# Designing a minibinder for single-stranded DNA-binding protein

The target is single-stranded DNA-binding protein from Actinomycetes.

Target sequence: MAGETVITIAGNLVDDPELRFTPAGAAVARFRVASTPRTFDRQTNEWRDGEPLFLNCSAWRRLAENTAESLTRGTRVIVTGRLKQRTYDDREGNKRTAYELDAEEIGPSLKSATATVTKNGRNNAQQPTHEPATDPWANSLQQPQYAAEPPF

Starting binder: SGLSLEELEYIAFQAFKVEKQRRMDELAAAGGSPEERERLDARMWEEFWDRLEEIAVEYEAANQ

The two are predicted to dock like this:
């Protein structure tokens, strides 16, 4: 694993993630992220879109399942992973570069959206049933209104 | 000393990524169009899924 480049990219999913399962039951997800920089044009006093960067990504196992269940086309995401690069000559002889990202971490960007987080079960790796998300720790983050207590 | 099926699949996935990079580079060097590259990508993914099925059959035969 020496020499791998780890990057973080933020951008929008081009399409819903494509999820498939191996014969052993391991999930693999494929998705593409578009990162479009914006620059301020001082002559027009307007923000302008620059050239988009498209990055093909894959995720494996529980991360793949969670990605496909949680994120859809257009969702802004933050992805960290190992970048693979190749270079080729196009028909005009110009050097071109293609990139693929082996995702290690994926999350929704909260810049313009909210999210509900549901923790996965432990080793229950069978197809999960559909159920509402509840975070039992939400109540434990509140301070008690008073500090005095017996007990205990 | 035997690897699990999932471990064999992960090893196959790592090898697939290397081979896909090589074949995509070869296509680009031959002047392949964006459309040709998309088709090769799709074919290689299907070949990978087929290879995983072959690995599963071989695994069952070896571990019966």
């Amino acid at each position: 694993m020496a020499g791998e480049t780890v990057i973080t990219i933020a951008g929008n999913l081009v399409d819903d993630p494509e999820l498939r399962f191996t014969p052993a039951g391991a999930a693999v997800a494929r998705f593409r992220v578009a990162s479009t920089p914006r620059t301020f044009d001082r002559q027009t006093n307007e923000w302008r879109d620059g050239e988009p960067l498209f990055l093909n990504c894959s995720a494996w196992r529980r991360l793949a399942e969670n990605t496909a269940e949680s994120l859809t086309r257009g969702t802004r995401v933050i992805v960290t992973g190992r970048l693979k690069q190749r270079t080729y000559d196009d028909r005009e002889g110009n050097k071109r570069t293609a990139y693929e990202l082996d995702a290690e971490e994926i999350g929704p960007s909260l810049k313009s959206a909210t999210a509900t987080v549901t923790k996965n079960g432990r080793n229950n790796a069978q197809q999960p049933t559909h159920e509402p998300a509840t975070d039992p720790w939400a109540n434990s983050l509140q301070q008690p209104q008073y500090a005095a207590e017996p007990p205990f | 000393s035997g690897l699990s099926l999932e471990e064999l699949e992960y090893i196959a996935f790592q090898a697939f990524k290397v081979e896909k990079q090589r074949r995509m580079d070869e296509l680009a060097a031959a002047g392949g169009s964006p459309e040709e590259r998309e088709r090769l990508d799709a074919r290689m993914w299907e070949e990978f899924w087929d290879r995983l099925e072959e690995i599963a059959v071989e695994y069952e035969a070896a571990n019966q």

Every structure and outcome here comes from computational prediction, with no laboratory measurement behind it.

## Helix 1 and the target's basic residues

Problem: The binder's Leu5 touches target Ala24, Glu6 meets target Ala26 and Arg61, and Asp25 pairs with target Arg86. Is my colleague right to expect weaker binding from p.Leu5Val, p.Glu6Lys and p.Asp25Asn?

Solution: Yes, the prediction is far worse, and the mutant has no reliable placement. Removing two acids that form salt bridges with arginines may be responsible.

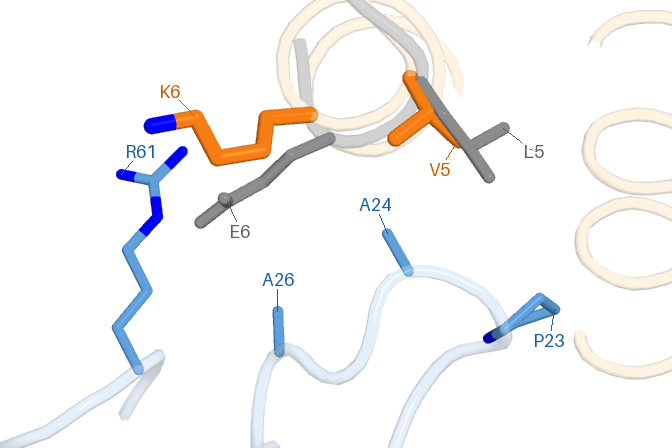
Swaps p.Glu6Lys and p.Leu5Val on the earlier pose near target Ala24 and Arg61, with old side chains gray, new ones orange and target residues blue. Dashes in these pictures mark polar contacts in a single prediction; the text follows the consensus of the predictions, so the two can differ.

Problem: Binder Gln21 rests against target Arg86, and binder Arg37 hydrogen-bonds to target Tyr88. Do p.Gln21Met and p.Arg37Leu make a stronger predicted binder?

Solution: Yes, and this becomes the working design. Met21 lies against target Lys84 and Glu100, while Leu37 keeps contact with Tyr88. Nonpolar side chains may suit that ring and the carbon stems of the charged residues.

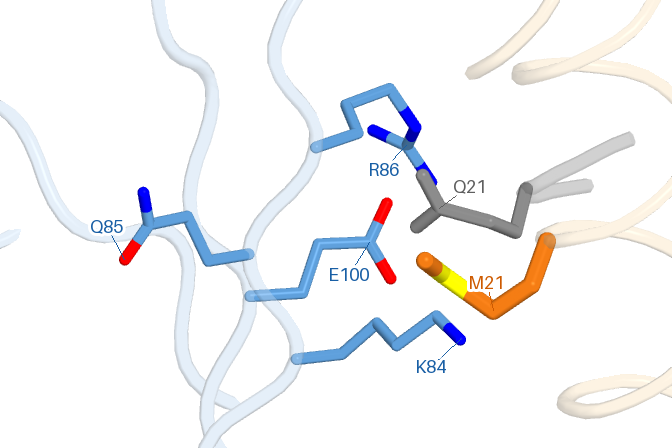
Swap p.Gln21Met near target Lys84, Arg86 and Glu100.

Problem: Binder Lys17 forms a salt bridge with target Asp102, and Met21 touches target Lys84 and Glu100. Suppose we introduce p.Lys17Val and p.Met21Asp. What happens?

Solution: Predicted binding weakens sharply, with no dependable pose. Giving up a salt bridge and a packing contact together may be too much here.

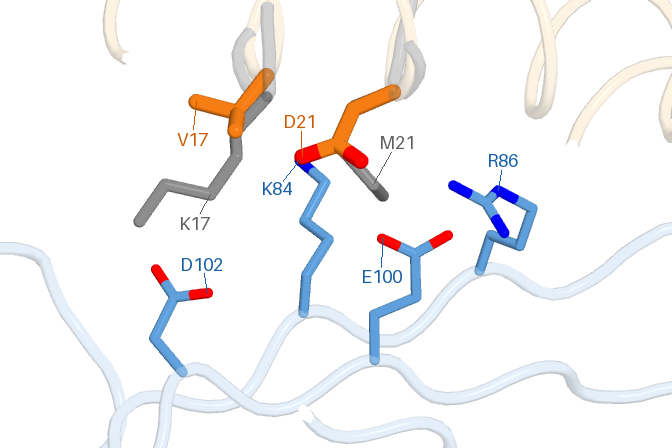
Swaps p.Met21Asp and p.Lys17Val on the earlier pose near target Lys84, Glu100 and Asp102.

## The aromatic residues and their neighbours

Problem: Binder Phe13 touches target Val28 and Trp60, Met21 meets target Lys84 and Glu100, and Trp49 covers target Arg20 through Thr22 and Val28. My colleague expects p.Phe13His, p.Met21Asp and p.Trp49Phe to weaken binding. Do you agree?

Solution: No, predicted binding improves, and all three carry forward. In a shifted pose, His13 retains Trp60, Phe49 loses only Phe21, and Asp21 gains a salt bridge to target Arg86, which may help. Evidently Asp21 can be tolerated in other company.

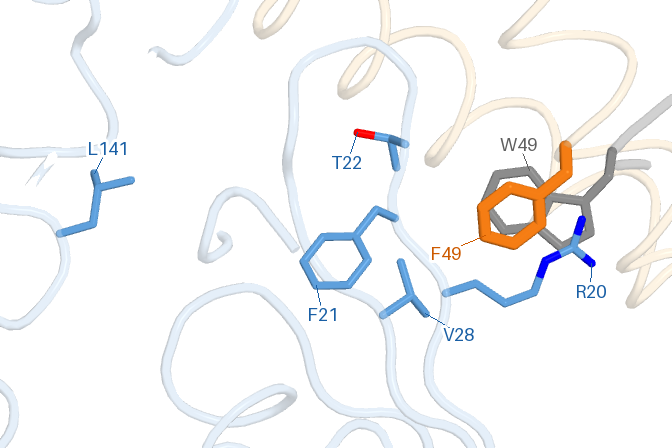
Swap p.Trp49Phe near target Arg20, Phe21, Thr22 and Val28.

Problem: Binder Asp21 pairs with target Arg86, and Leu37 touches target Tyr88. Is a mutant with p.Asp21Gln and p.Leu37Ile predicted to bind more strongly?

Solution: No, far more weakly. Ile37 still reaches Tyr88, but Gln21 offers Arg86 only a neutral hydrogen bond, perhaps a poor substitute for the charge pair.

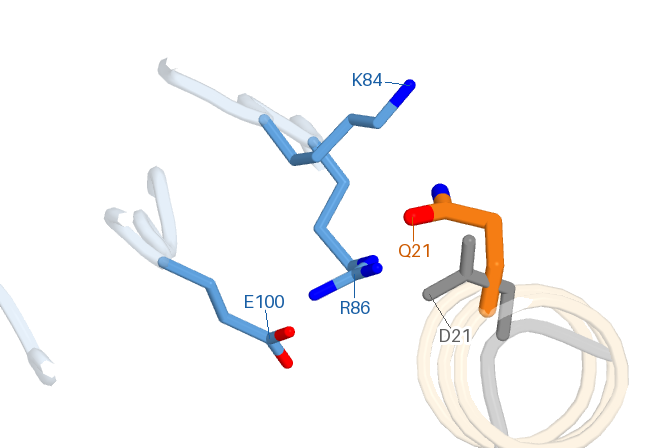
Swap p.Asp21Gln near target Lys84, Arg86 and Glu100.

Problem: Binder Phe16 has no lasting target contact, and Lys17 now only grazes target Asp102. What would p.Phe16Tyr and p.Lys17Val do?

Solution: They improve predicted binding and join the working design. The pose shifts, Tyr16 hydrogen-bonds to target Arg30, Val17 meets target Glu100, and binder Glu6 regains a salt bridge to target Arg61. The added hydroxyl may help, and Lys17 probably had little left to lose.

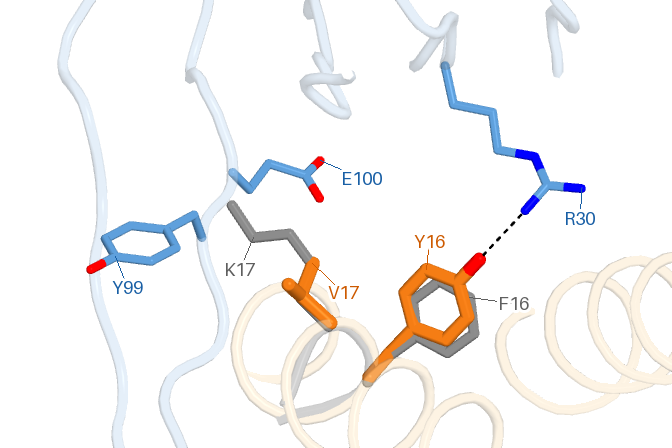
Swaps p.Lys17Val and p.Phe16Tyr near target Arg30 and Glu100, with the old binder laid onto the new pose.

## The target's loops and the Trp60 patch

Problem: Binder Glu26 touches target Arg91, and Leu52 sits against target Thr22 and Pro23. Will p.Glu26Arg and p.Leu52Phe lower predicted binding, as my colleague thinks?

Solution: Yes, greatly. Arg26 loses Arg91, plausibly through repulsion. Phe52 keeps leucine's partners, but binder Trp45 and Phe49 each lose one, suggesting disturbed packing.

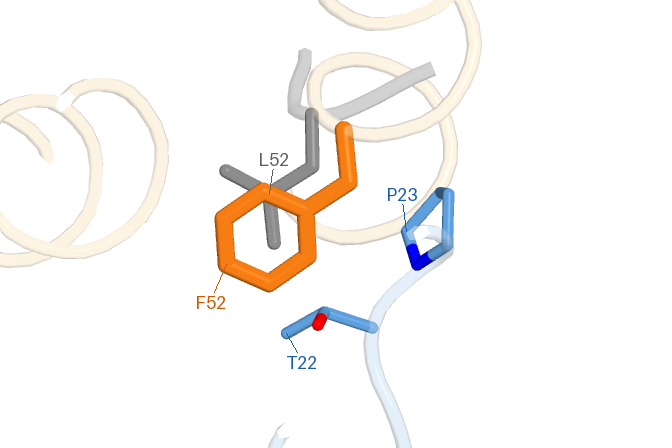
Swap p.Leu52Phe near target Thr22 and Pro23.

Problem: Binder Arg22 leans on target Tyr88, and Leu52 on target Thr22 and Pro23. Do p.Arg22Met and p.Leu52Tyr strengthen predicted binding?

Solution: No, it is much weaker. Both new residues keep the old partners, so the contacts do not explain the loss.

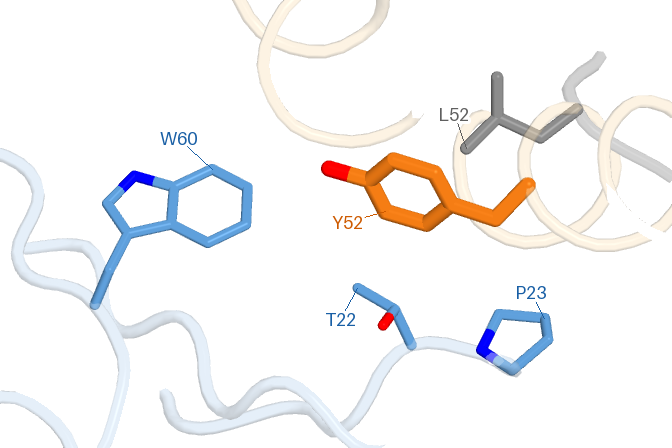
Swap p.Leu52Tyr near target Thr22, Pro23 and Trp60.

Problem: Binder His13 touches target Trp60, Gln14 hydrogen-bonds to target Arg86, and Lys20 lies near target Arg30. Suppose we make p.His13Asp, p.Gln14Lys and p.Lys20Arg. What follows?

Solution: Predicted binding falls steeply, and no trustworthy pose emerges. Aspartate offers Trp60 no ring, and Lys14 would put a positive charge near Arg86. Either could hurt.

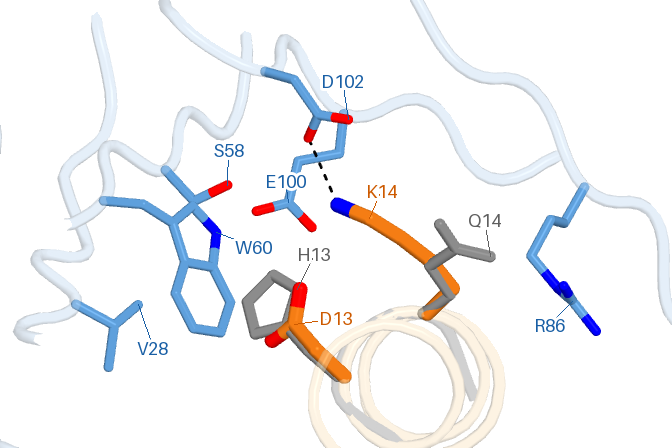
Swaps p.His13Asp and p.Gln14Lys near target Trp60, Arg86 and Glu100.

## Charged side chains on both helices

Problem: Binder Glu26 touches target Arg91, and Asp41 forms a salt bridge with target Arg30. My colleague expects poorer binding with p.Glu26Gln and p.Asp41Ala. What is your opinion?

Solution: The prediction agrees, by a wide margin. Gln26 makes no stable contact and Ala41 hardly reaches Arg30. Both arginines lose an acidic neighbour, the likely cost.

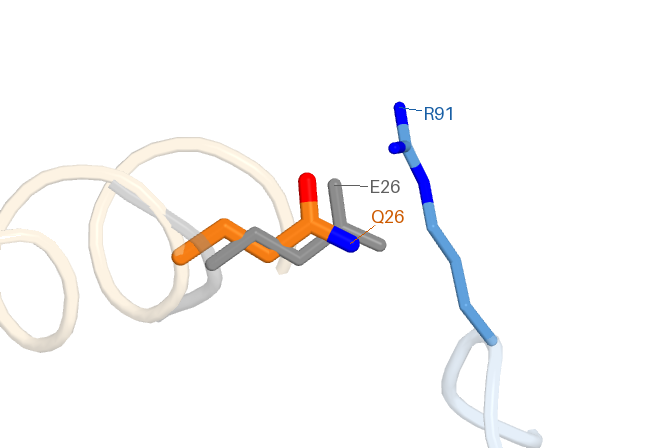
Swap p.Glu26Gln near target Arg91.

Problem: Binder Glu6 meets target Ala26 and Arg61, while Glu53 and Ala56 touch target Pro23. Is the p.Glu6Met, p.Glu53Phe and p.Ala56Arg mutant a stronger predicted binder?

Solution: No, it is weaker. Met6 moves to target Ala24, Phe53 only brushes Pro23, and Arg56 hydrogen-bonds to that proline's backbone. The new bond may not repay the lost Arg61 salt bridge.

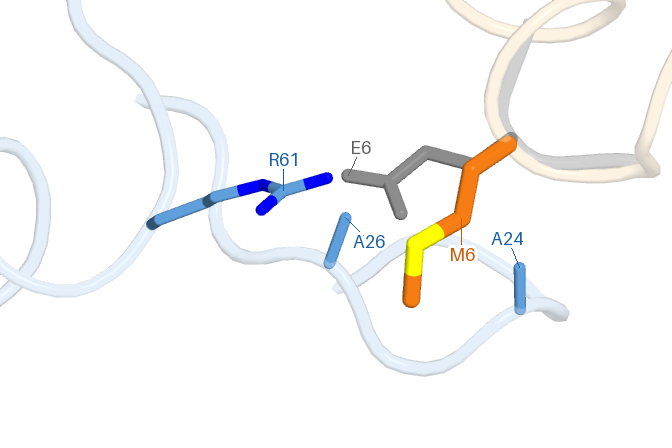
Swap p.Glu6Met near target Ala24, Ala26 and Arg61.

Problem: Binder Arg22 touches target Tyr88, and Asp41 pairs with target Arg30. How would p.Arg22Leu and p.Asp41Gln affect binding?

Solution: It is predicted to drop substantially. Leu22 touches Tyr88 and target Asp90. Gln41 reaches Arg30 without a salt bridge, again suggesting that the charge matters.

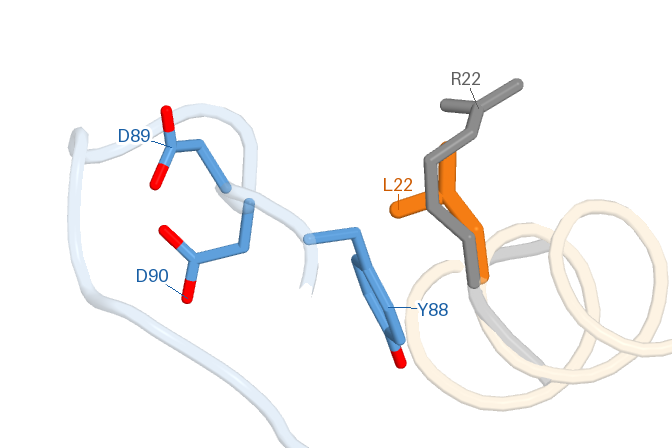
Swap p.Arg22Leu near target Tyr88, Asp89 and Asp90.

## Packing across the target's strands

Problem: Binder His13 touches target Trp60, Asp25 hydrogen-bonds to target Tyr88, and Val57 makes no regular target contact. Is my colleague right that p.His13Phe, p.Asp25Ser and p.Val57Ala should bind worse?

Solution: No, predicted binding is stronger, making this the working design. Phe13 spans target Ser58, Trp60 and Glu100, and Ser25 hydrogen-bonds to target Arg96. Binder Asp21 and the Arg22 backbone now bond to Tyr88, while Ala57 stays clear. Broader packing and the rearranged bonds may both contribute.

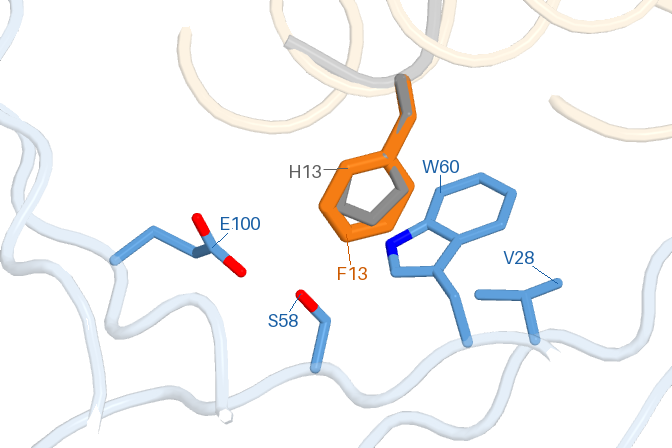
Swap p.His13Phe near target Ser58, Trp60 and Glu100.

Problem: Binder Val17 touches target Glu100, Asp21 meets target Tyr88 and Ala98, and Phe49 covers target Arg20, Thr22 and Val28. Does restoring the starting residues with p.Val17Lys, p.Asp21Gln and p.Phe49Trp improve predicted binding?

Solution: No, it is far weaker. Lys17 pairs with target Asp102 and Trp49 adds target Phe21, but the pose shifts and Gln21 merely skims target Gln85. Lost contacts with Tyr88 may outweigh the gains.

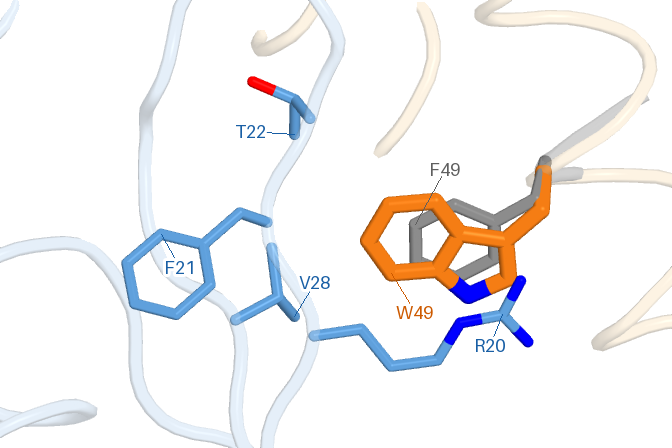
Swap p.Phe49Trp near target Arg20, Phe21, Thr22 and Val28, with the old binder laid onto the new pose.

Problem: Binder Leu5 touches target Ala24, Asp41 pairs with target Arg30, and Leu52 meets target Thr22 and Pro23. Suppose we introduce p.Leu5Val, p.Asp41Trp and p.Leu52Ile. What changes?

Solution: Predicted binding suffers badly. Val5 scarcely reaches Ala24, while Ile52 keeps both partners. Trp41 spreads over target Arg30, Arg32 and Asn56, but the salt bridge goes and binder Phe49 loses packing. Bulk seems not to replace charge.

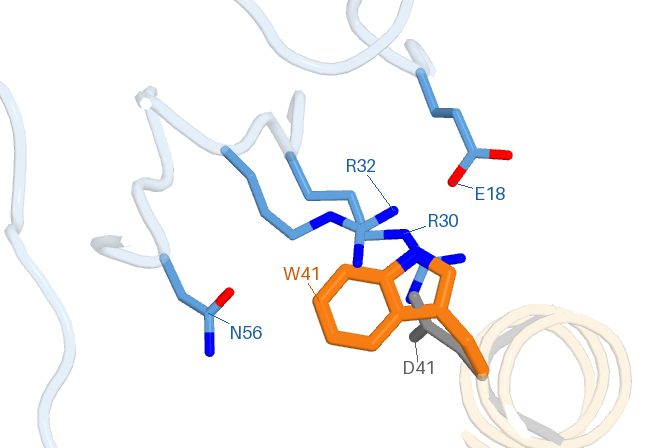
Swap p.Asp41Trp near target Arg30, Arg32 and Asn56, with the old binder laid onto the new pose.

## The Pro23 loop and helix 1

Problem: Binder Glu9 hydrogen-bonds to target Thr22 and the Ala24 backbone, Gln14 grazes target Lys84 and Arg86, and Leu52 touches target Thr22 and Pro23. Would you expect, with my colleague, weaker binding from p.Glu9Phe, p.Gln14Ile and p.Leu52Ala?

Solution: Yes, the predicted loss is large. Ile14 rests against Arg86, but Phe9 covers the loop without hydrogen bonds and Ala52 retains only Pro23. The hold on this loop probably loosens.

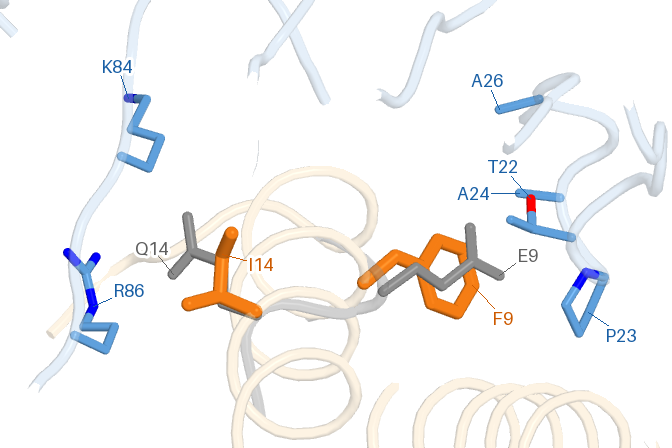
Swaps p.Glu9Phe and p.Gln14Ile near target Thr22, Ala24 and Arg86.

Problem: Binder Asp21 hydrogen-bonds to target Tyr88, and Glu53 touches target Pro23. Do p.Asp21Met and p.Glu53Arg give stronger predicted binding?

Solution: No, weaker. Met21 lies against target Arg86, Ala98 and Tyr99, giving up the Tyr88 bond, while Arg53 approaches target Arg20 and may be repelled. Methionine's value at 21 seems to depend on its surroundings.

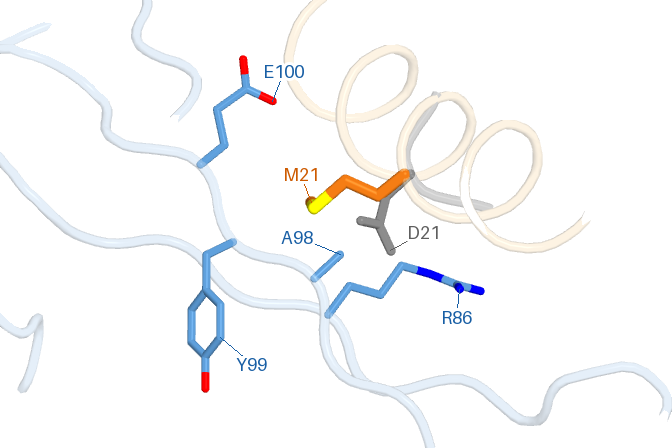
Swap p.Asp21Met near target Arg86, Ala98 and Tyr99, with the old binder laid onto the new pose.

Problem: Binder Tyr10 and Phe13 both touch target Trp60, and Tyr10 also hydrogen-bonds to target Asp102. What would p.Tyr10Val and p.Phe13Asn do?

Solution: Predicted binding declines steeply. The pose shifts, and both residues leave Trp60 for target Trp137. The two rings probably helped seat helix 1.

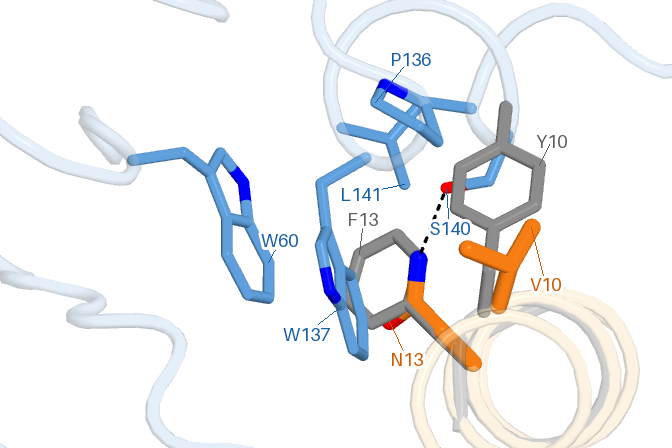
Swaps p.Phe13Asn and p.Tyr10Val near target Trp60, Pro136 and Trp137, with the old binder laid onto the new pose.

## What the target wants

The best design is the mutant that introduced Ser25. It differs from the start by p.Phe16Tyr, p.Lys17Val, p.Gln21Asp, p.Asp25Ser, p.Arg37Leu, p.Trp49Phe and p.Val57Ala. It is predicted to bind far better, with a confidently modelled interface.

Final binder: SGLSLEELEYIAFQAYVVEKDRRMSELAAAGGSPEELERLDARMWEEFFDRLEEIAAEYEAANQ

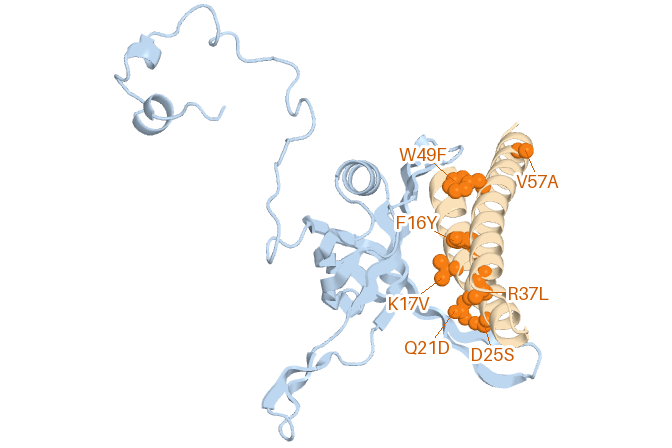
The final complex, with the target pale blue, the binder pale orange and side chains that differ from the start as orange spheres.

Because swaps always came in groups, each position's role is an inference. The predictions favor aromatic rings at binder positions 10 and 13 against target Trp60, with Trp45 and Phe49 over target Arg20 and Val28. They favor acids at binder 6, 26, 41 and 46, facing target Arg61, Arg91, Arg30 and Arg20 respectively.

At the target's Pro23 loop, they favor hydrogen bonds from binder Glu9 and packing from Leu5 and Leu52. Along helix 1, the preferred combination sets compact Val17 against target Glu100, with Tyr16, Asp21 and Ser25 hydrogen-bonding to target Arg30, Tyr88 and Arg96.

The predictions argue against neutralizing the acids, adding positive charge near the target's arginines, putting small polar residues at binder 13, or replacing Leu52, even where the replacement keeps its contacts.